# Reshaping a Nanobody Interface, One Candidate at a Time

The target is the DUF2441 domain-containing protein from Pseudomonas, and the binder is a nanobody. Both are numbered sequentially along the chains shown.

Target sequence: MDLYTVDRLGALASGMECGLVEHQDINPQAIADLIKEFCPGGISRHGDRYLASMPSGDSVTDANTEMLFELVRQAKYPDRPSRYQSIFAVDTIDAARLFAGTYGNYPCNIYQLNSPGAFRADMGLLDARYSEVRKVWHANRYWQGLPHPDAQPFWEYLVPCPVVIGALV

Starting binder, the first parent sequence: QVQLQESGGGLVQPGGSLRLSCAASGSISDFLSLGWYRQPPGKQREWVATIRISGSIRYADSVKGRFAISRDNAKNTVYLQMNDLKPEDTAVYYCNAFWPSNNSWGQGTQVTVSS

Backbone model:
Amino acid sequence: MDLYTVDRLGALASGMECGLVEHQDINPQAIADLIKEFCPGGISRHGDRYLASMPSGDSVTDANTEMLFELVRQAKYPDRPSRYQSIFAVDTIDAARLFAGTYGNYPCNIYQLNSPGAFRADMGLLDARYSEVRKVWHANRYWQGLPHPDAQPFWEYLVPCPVVIGALV
Amino acid sequence: QVQLQESGGGLVQPGGSLRLSCAASGSISDFLSLGWYRQPPGKQREWVATIRISGSIRYADSVKGRFAISRDNAKNTVYLQMNDLKPEDTAVYYCNAFWPSNNSWGQGTQVTVSS
Repeated sequence: MDLYTVDRLGALASGMECGLVEHQDINPQAIADLIKEFCPGGISRHGDRYLASMPSGDSVTDANTEMLFELVRQAKYPDRPSRYQSIFAVDTIDAARLFAGTYGNYPCNIYQLNSPGAFRADMGLLDARYSEVRKVWHANRYWQGLPHPDAQPFWEYLVPCPVVIGALV
Repeated sequence: QVQLQESGGGLVQPGGSLRLSCAASGSISDFLSLGWYRQPPGKQREWVATIRISGSIRYADSVKGRFAISRDNAKNTVYLQMNDLKPEDTAVYYCNAFWPSNNSWGQGTQVTVSS
């Protein structure tokens, strides 16, 4: 299946391997230990933004919603890839270009990925603008690969790291 | 689900101007982004300009300095002012209002830049 990932930060190149990173200088050690507990083997750039840092800017999700989704995953869906250990893709060039326009700075390159292990989920469920109990219900649907109950889905693909970046689109 | 309708396209000489409008059937104030995209003949749809919910505005390099995106929340309308038009700007122009659970596209309006 051909997938498309958007280089929002200008940090990708064809043939590059996107792996997991274990940060060495996180203080205090108790925080470093928590990250290692949640994400054995390290974190992706998404994990760096939402678990190890304080995210800013325009987004449908937030750090608390991301953590809620990860806790549900660990409790009930441990075979699903963690968002903190994945990069994200879409399955059409149109969706990739929309994502680039919404989140990217120009120039914002789009790359192909081949990803037999990708997990499809509805990005609409990550919306932070719901009550906590509703977000738990959304998290269960997300990890089941089910659509948002009240809307048309916007499918994203979690591609577990490590992954090799394909051709420039 | 908001409905979007573009207008203001047409035939124009190189160097000319057009103003596109995108009328929404409801509020445009709560979308993550409002944007313009275009599909040149025989090519994939490409990004042109975006206003983000924060008010941040971005343009594709090919249109910077020539195009201006704006919005009027009271009229539920998004605009694209296009100046110094070039033959390369020939395309169907689409308006988009994006939130992952409410992703809406207009039907498109044709812009043709030709002598």

Every structure and every outcome below is computed, not measured: a structure prediction model scores the interface of each variant, and a change in that score stands in for a change in binding.

## Tyrosine in place of Leu32, tyrosine in place of Arg58, tryptophan in place of Pro100

In the parent sequence, Leu32 in CDR1 packs against target residues Asp58, Ser59, Thr102 and Tyr103. Arg58 in CDR2 only grazes target Asn105, while Pro100 in CDR3 packs on Val60 and Met123. This candidate is predicted to be severely damaging, and the parent stays. The model finds no reliable placement for the new side chains. Added aromatic bulk at the two packed positions may be to blame, but the three replacements cannot be separated.

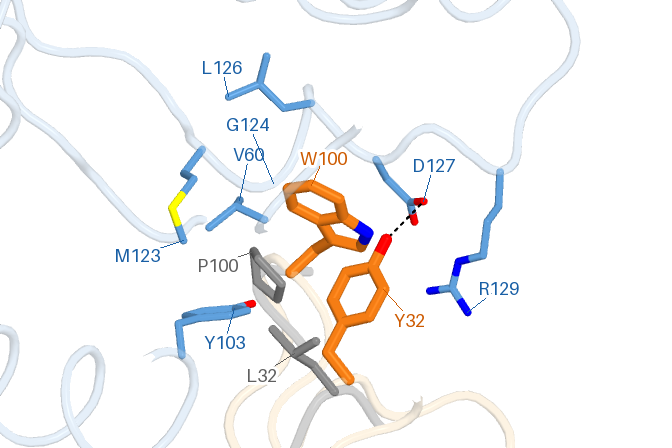
Tyrosine in place of Leu32 and tryptophan in place of Pro100, near target residues Val60, Tyr103, Met123 and Asp127; old side chains are gray, new ones orange and the target's residues blue. These views use one predicted model apiece and draw its polar contacts as dashes; the text follows the consensus of the predictions, so the two can differ.

## Serine in place of Leu32, glycine in place of Ser33, leucine in place of Phe98

Leu32 has the contacts just described. Its neighbor Ser33 hydrogen-bonds to and packs on target Thr102, and Phe98 in CDR3 packs on Leu98, Thr102 and Phe154. The candidate is far inferior by the score, so the parent is unchanged. Again the predicted binding mode is not dependable. Losing the aromatic ring of Phe98 from a largely greasy set of neighbors is one plausible cause, though no replacement is tested alone.

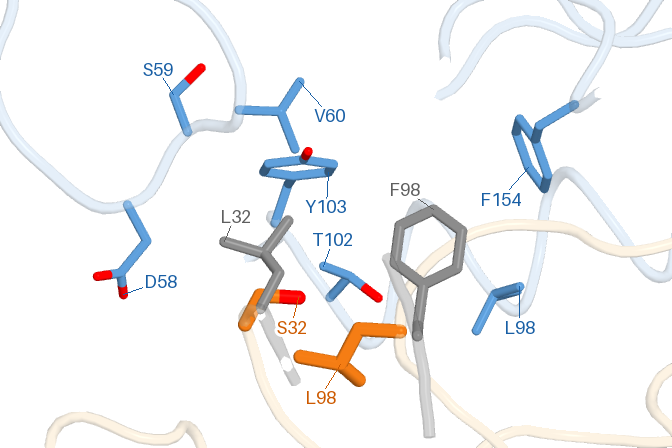
Serine in place of Leu32 and leucine in place of Phe98, laid onto the parent's pose, near target residues Asp58, Leu98, Thr102 and Phe154.

## Lysine in place of Tyr59

Tyr59, in CDR2, makes no steady contact with the target. The replacement is predicted to be tolerated, scoring about the same, and the parent is kept. Lys59 does no more than brush target Tyr106. A position with so little contact probably has little influence on the interface.

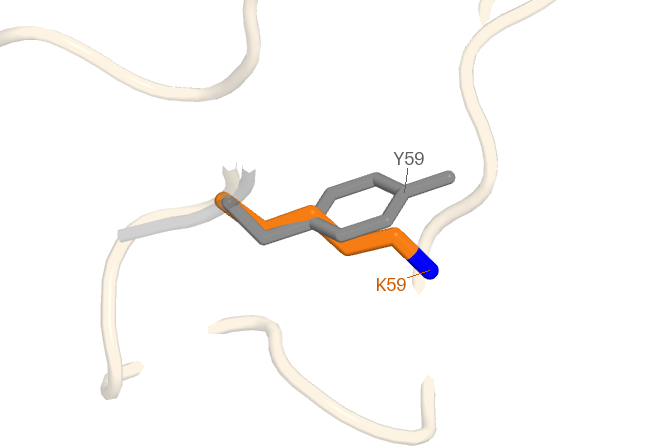
Lysine in place of Tyr59, with no target residue close enough to be drawn.

## Glycine in place of Asp30, isoleucine in place of Leu32, alanine in place of Pro100

Asp30, in CDR1, lies at the edge of contact with target Arg129. Leu32 and Pro100 still pack as in the starting design. Together, these replacements are expected to hurt badly, and the parent remains in place. The model offers no trustworthy pose. Glycine removes a negative charge near Arg129, which may contribute, but the blame cannot be divided among the three.

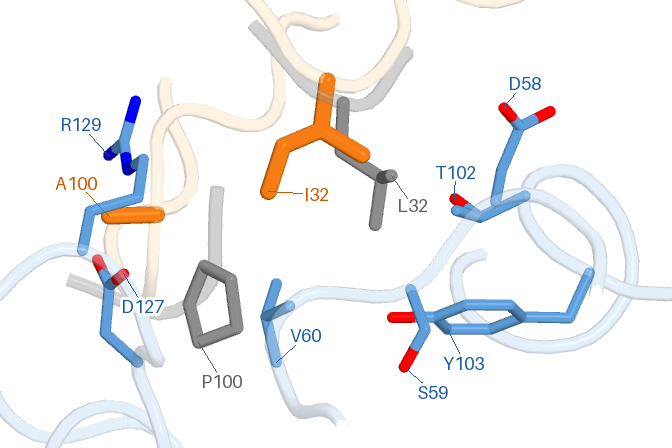
Isoleucine in place of Leu32 and alanine in place of Pro100, laid onto the parent's pose, near target residues Asp58, Val60, Thr102 and Tyr103.

## Alanine in place of Ser33

Ser33 both hydrogen-bonds to and packs on target Thr102. Alanine here is predicted to be advantageous, and this candidate becomes the parent sequence. Ala33 gives up the hydrogen bond but keeps the packing. Elsewhere, the backbone of Asp30 now hydrogen-bonds to Arg129, Leu32 reaches Val60, and framework residue Gln44 packs on Arg97. A small, nonpolar side chain seems to suit this spot better than a polar one.

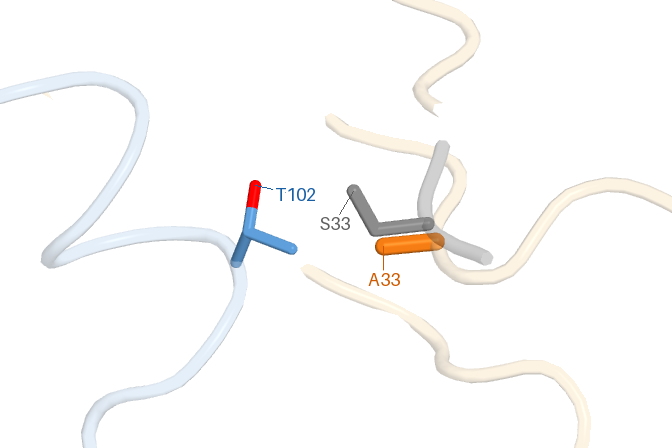
Alanine in place of Ser33, beside target residue Thr102.

## Lysine in place of Arg58, phenylalanine in place of Pro100

In the new parent, the Arg58 side chain hydrogen-bonds to the backbone of target Gly104 and packs on Asn105. Pro100 packs on Val60 and Met123. The pair is predicted to be strongly damaging, and the parent holds. The placement is once more unreliable. Lysine preserves the positive charge, so the bulkier phenylalanine is the likelier suspect, though neither change is isolated.

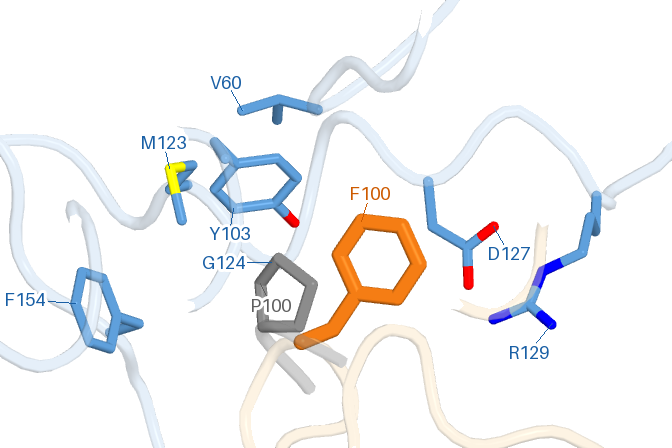
Phenylalanine in place of Pro100, near target residues Val60, Met123, Gly124 and Phe154.

## Glutamine in place of Ser101

Ser101, in CDR3, packs on target His148. By the score, the glutamine candidate is inferior, and the parent is retained. Yet Gln101 appears busier: its side chain hydrogen-bonds to the backbone of Gly124 and to Asp127 and Tyr130, and it packs on Gly124, His148 and Ala151. Leu32 loses its packing on Val60, but the contacts as a whole do not explain the result.

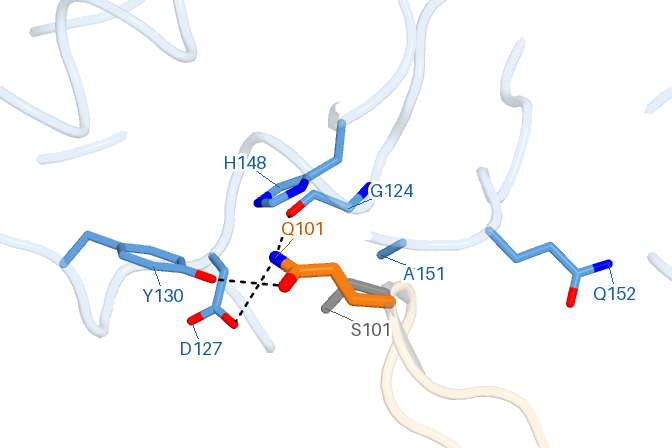
Glutamine in place of Ser101, near target residues Gly124, Asp127, Tyr130 and His148.

## Glycine in place of Asp30, alanine in place of Phe98

The backbone of Asp30 hydrogen-bonds to target Arg129, and Phe98 packs on Leu98, Thr102, Tyr103 and Phe154. This double replacement is expected to hurt greatly, leaving the parent as it was. No firm pose emerges. Alanine strips away most of the nonpolar surface of Phe98, a probable cost, but the glycine change may share the blame.

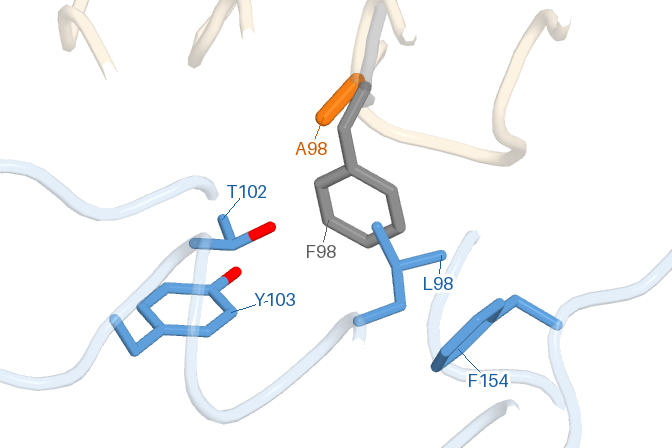
Alanine in place of Phe98, laid onto the parent's pose, near target residues Leu98, Thr102, Tyr103 and Phe154.

## Aspartate in place of Leu32, proline in place of Arg58, serine in place of Trp99

Leu32 packs on Asp58, Ser59, Val60, Thr102 and Tyr103. Arg58 has its hydrogen bond to the backbone of Gly104 and its packing on Asn105. Trp99, in CDR3, packs on Val60, Asp127 and Arg129 and hydrogen-bonds to Asp127. The candidate is superior by the score and becomes the parent sequence.

Asp32 now hydrogen-bonds to and packs on Tyr103, while Pro58 and Ser99 make only marginal contact with Tyr106 and Arg129. Binder Arg45 forms a salt bridge with Asp94, and Arg52 forms one with Asp58 as well as a side-chain hydrogen bond to the backbone of Gly101. Contacts from Gln44, Ile53 and the Ser54 backbone disappear. The new charge pairs may outweigh the lost packing, but no single replacement earns the credit.

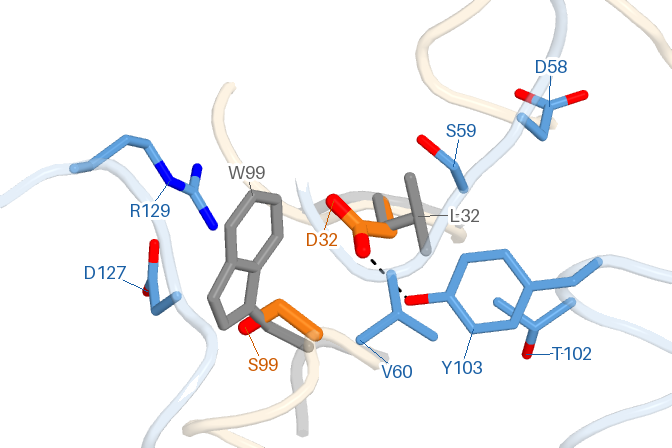
Aspartate in place of Leu32 and serine in place of Trp99, near target residues Val60, Tyr103, Asp127 and Arg129.

## Proline in place of Asp30, glutamate in place of Asp32

The Asp30 backbone hydrogen-bonds to Arg129, and Asp32 hydrogen-bonds to and packs on Tyr103. The pair is predicted to be damaging, and the parent is not replaced. Pro30 keeps the backbone hydrogen bond. Glu32 keeps its hydrogen bond to Tyr103 and gains a salt bridge with Arg129, but it also comes close to Asp127, and that meeting of like charges may be costly. Phe98 loses Met123, and Pro100 loses both its packing on Val60 and its backbone-to-backbone hydrogen bond with Gly124.

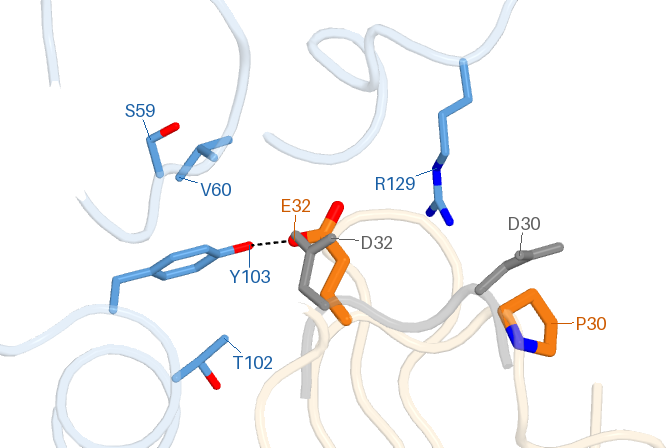
Proline in place of Asp30 and glutamate in place of Asp32, near target residues Val60, Tyr103 and Arg129.

## Lysine in place of Arg52, arginine in place of Ser99

Arg52, in CDR2, packs on Asp58, Thr102 and Tyr103, forms a salt bridge with Asp58, and hydrogen-bonds through its side chain to the backbone of Gly101, Thr102 and Gly104. Ser99 has only a glancing contact with Arg129. The two replacements together are expected to help, and the candidate becomes the parent sequence.

Lys52 keeps the salt bridge and packing with Asp58 and the hydrogen bond to the backbone of Gly104. Arg99 forms a salt bridge with Asp127 and packs on Arg129 despite the like charge. The Ser101 backbone gains a hydrogen bond to Asp127, while Pro100 loses its backbone link to Gly124. The new charge pair at Asp127 is a reasonable explanation, but the two changes are not tested apart.

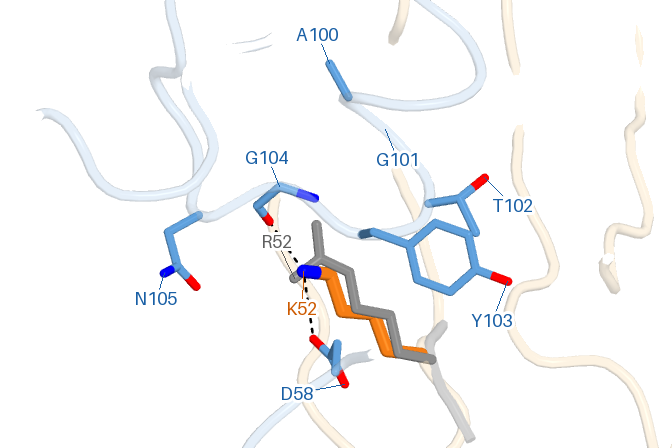
Lysine in place of Arg52, near target residues Asp58, Thr102, Tyr103 and Gly104.

## Leucine in place of Ile53

Ile53, in CDR2, sits at the fringe of contact with target Arg129. Leucine is predicted to be tolerated, with essentially no change in score, and the parent stays. Leu53 touches Arg129 just as lightly. The two side chains are similar in size and equally nonpolar, which fits the flat result.

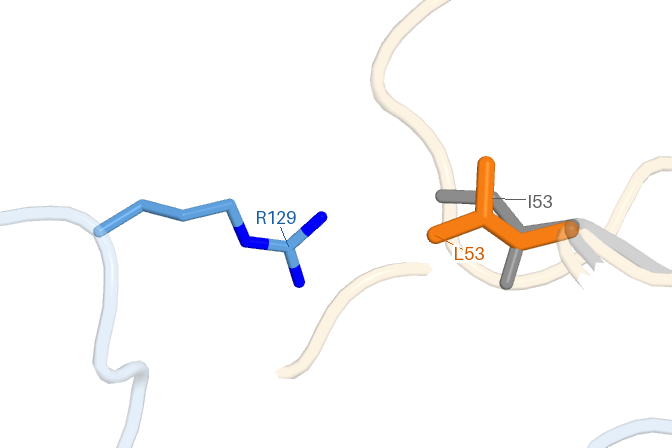
Leucine in place of Ile53, near target residue Arg129.

## Glycine in place of Lys52

Lys52 packs on and forms a salt bridge with Asp58, and its side chain hydrogen-bonds to the backbone of Gly104. Removing that side chain is predicted to be highly damaging, and the parent stands. The binder shifts in the model, and Gly52 merely skims Gly101 and Thr102. Ile53 gains packing on Asp58 and Tyr103 and a backbone-to-backbone hydrogen bond with Thr102, but Tyr37 loses its contacts with Leu98 and Arg45 its salt bridge with Asp94. Glycine has no charge to offer Asp58, a likely source of the loss.

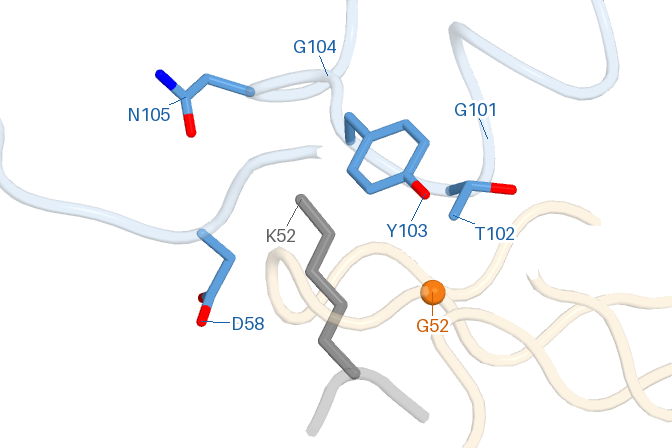
Glycine in place of Lys52, near target residues Asp58, Gly101, Thr102 and Gly104.

## Valine in place of Ala33, aspartate in place of Ser101

Ala33 packs on Thr102. Ser101 hydrogen-bonds to Asp127 through its backbone, hydrogen-bonds to Asp127 and Tyr130, and packs on Asp127. The candidate is far inferior by the score, so the parent carries on. Its pose cannot be relied upon. An acidic side chain beside the target's own Asp127 would probably be repelled, though valine may also contribute.

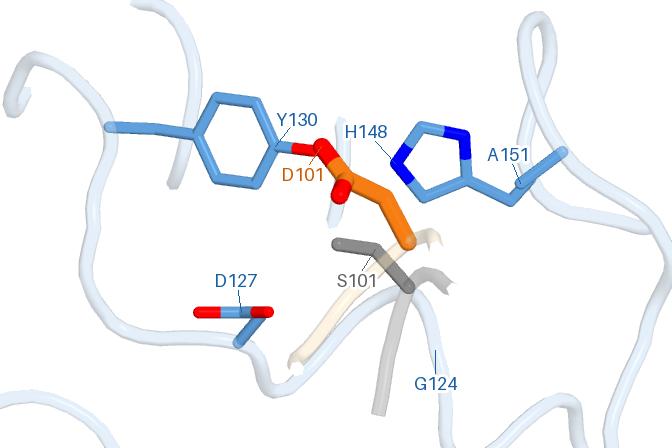
Aspartate in place of Ser101, laid onto the parent's pose, near target residues Gly124, Asp127, Tyr130 and His148.

## Tryptophan in place of Ala33

Ala33 still packs on Thr102. Tryptophan here is expected to hurt severely, and the parent is kept. The model loses its grip on the binding mode. With only one residue changed, the effect belongs to this position, and the much larger side chain probably does not fit where alanine does.

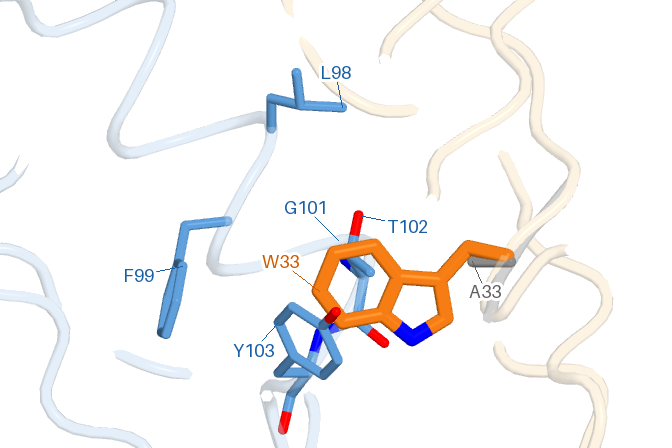
Tryptophan in place of Ala33, laid onto the parent's pose, near target residues Leu98, Gly101, Thr102 and Tyr103.

## Serine in place of Asp30, glutamate in place of Asp32

Asp30 offers its backbone hydrogen bond to Arg129. Asp32 hydrogen-bonds to and packs on Tyr103 and now also forms a salt bridge with Arg129. This pair is predicted to be profoundly damaging, and the parent survives. No dependable arrangement results. Glutamate keeps the negative charge but is longer, so size may matter at position 32; the serine change clouds that reading.

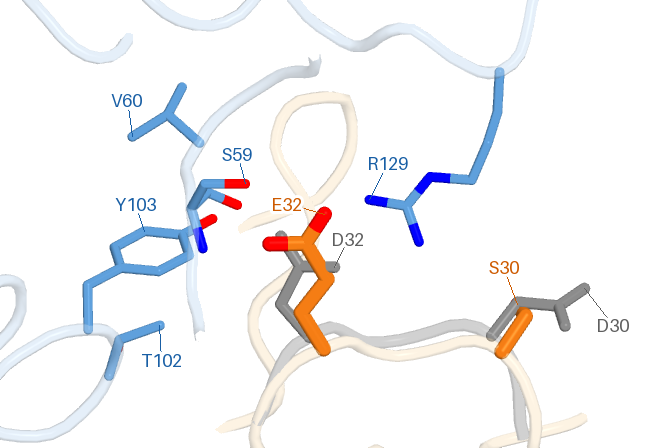
Serine in place of Asp30 and glutamate in place of Asp32, laid onto the parent's pose, near target residues Val60, Tyr103 and Arg129.

## Serine in place of Asp30, arginine in place of Ser54, tyrosine in place of Pro100

The Asp30 backbone bonds to Arg129 as before, Ser54 in CDR2 hydrogen-bonds to Asp58, and Pro100 packs on Val60, Gly124 and Asp127. The trio is far inferior by the score, and the parent is untouched. The predicted pose is too uncertain to interpret. Bulk at position 100 is a possible cause, but all three changes remain candidates for the blame.

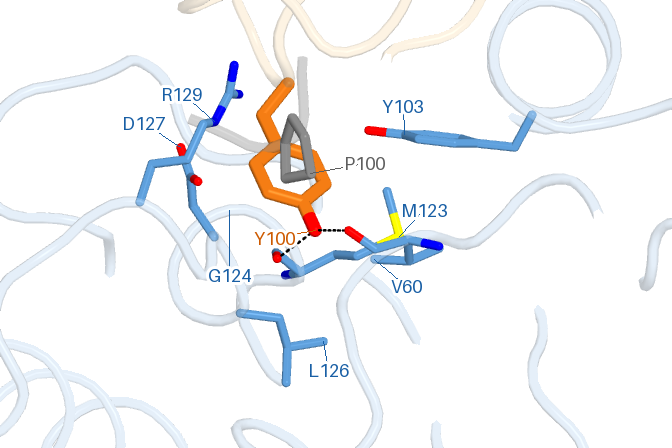
Tyrosine in place of Pro100, near target residues Val60, Met123, Gly124 and Asp127.

## Glycine in place of Arg99, leucine in place of Ser101

Arg99 forms its salt bridge with Asp127 and packs on Arg129. Ser101 hydrogen-bonds to Asp127 and Tyr130 and packs on Asp127. Replacing both is predicted to be heavily damaging, and the parent sequence remains. The pose is again unsettled. Glycine removes the charge facing Asp127, and leucine's side chain cannot hydrogen-bond; either loss could matter.

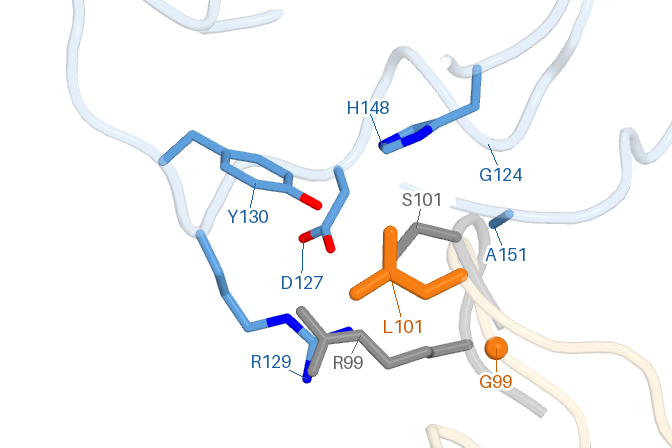
Glycine in place of Arg99 and leucine in place of Ser101, near target residues Gly124, Asp127, Arg129 and Tyr130.

## The final design

The best design is the parent that arises when lysine replaces Arg52 and arginine replaces Ser99. It also carries Asp32, Ala33 and Pro58, and it is predicted to be far superior to the starting binder, with a confidently modelled interface.

Final binder: QVQLQESGGGLVQPGGSLRLSCAASGSISDFDALGWYRQPPGKQREWVATIKISGSIPYADSVKGRFAISRDNAKNTVYLQMNDLKPEDTAVYYCNAFRPSNNSWGQGTQVTVSS

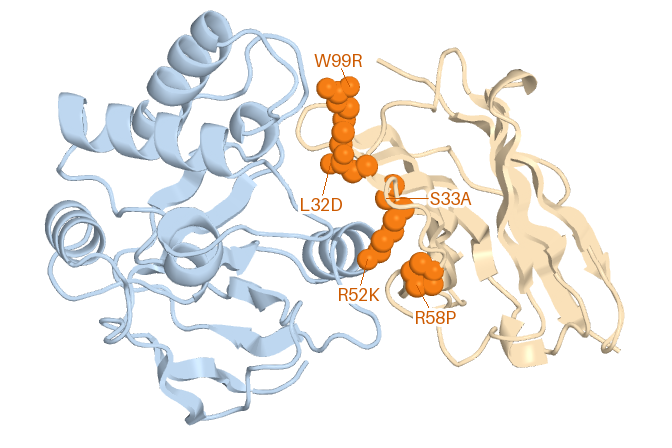
The whole final complex, with the target pale blue, the binder pale orange, and the side chains that differ from the start shown as orange spheres.

## What this target wants from a binder

The predictions favor matching charge to charge. At position 52, a positive side chain faces target Asp58, and glycine alone is enough to undo the gain. At position 99, arginine faces Asp127, although its benefit is never separated from that of Lys52. At position 32, aspartate engages Tyr103 and Arg129; it arrives in company, and the longer glutamate fares worse both times, always alongside a change at Asp30.

Position 33 wants something small and nonpolar against Thr102. Alanine beats serine, and tryptophan is strongly disfavored, both in single replacements. Position 98 appears to want phenylalanine against Leu98, Thr102, Tyr103, Met123 and Phe154, since leucine and alanine fail there, though only in combinations. Proline at position 100 is likewise best left alone: larger aromatic residues and alanine all appear in losing candidates, never by themselves. Serine suits position 101 near Asp127 and Tyr130. Glutamine alone is worse there, in an earlier parent, and aspartate and leucine fail in company.

Asp30 is also safest kept, as every candidate that changes it loses, though always with other edits. Positions 53 and 59 tolerate the single changes tried and promise little. Framework residues Tyr37, Arg45 and Trp47 make modelled contacts but are never varied, so their importance is untested. Above all, the predictions advise against placing acid near Asp127, forcing bulk in beside Thr102, or removing the positive charge that answers Asp58.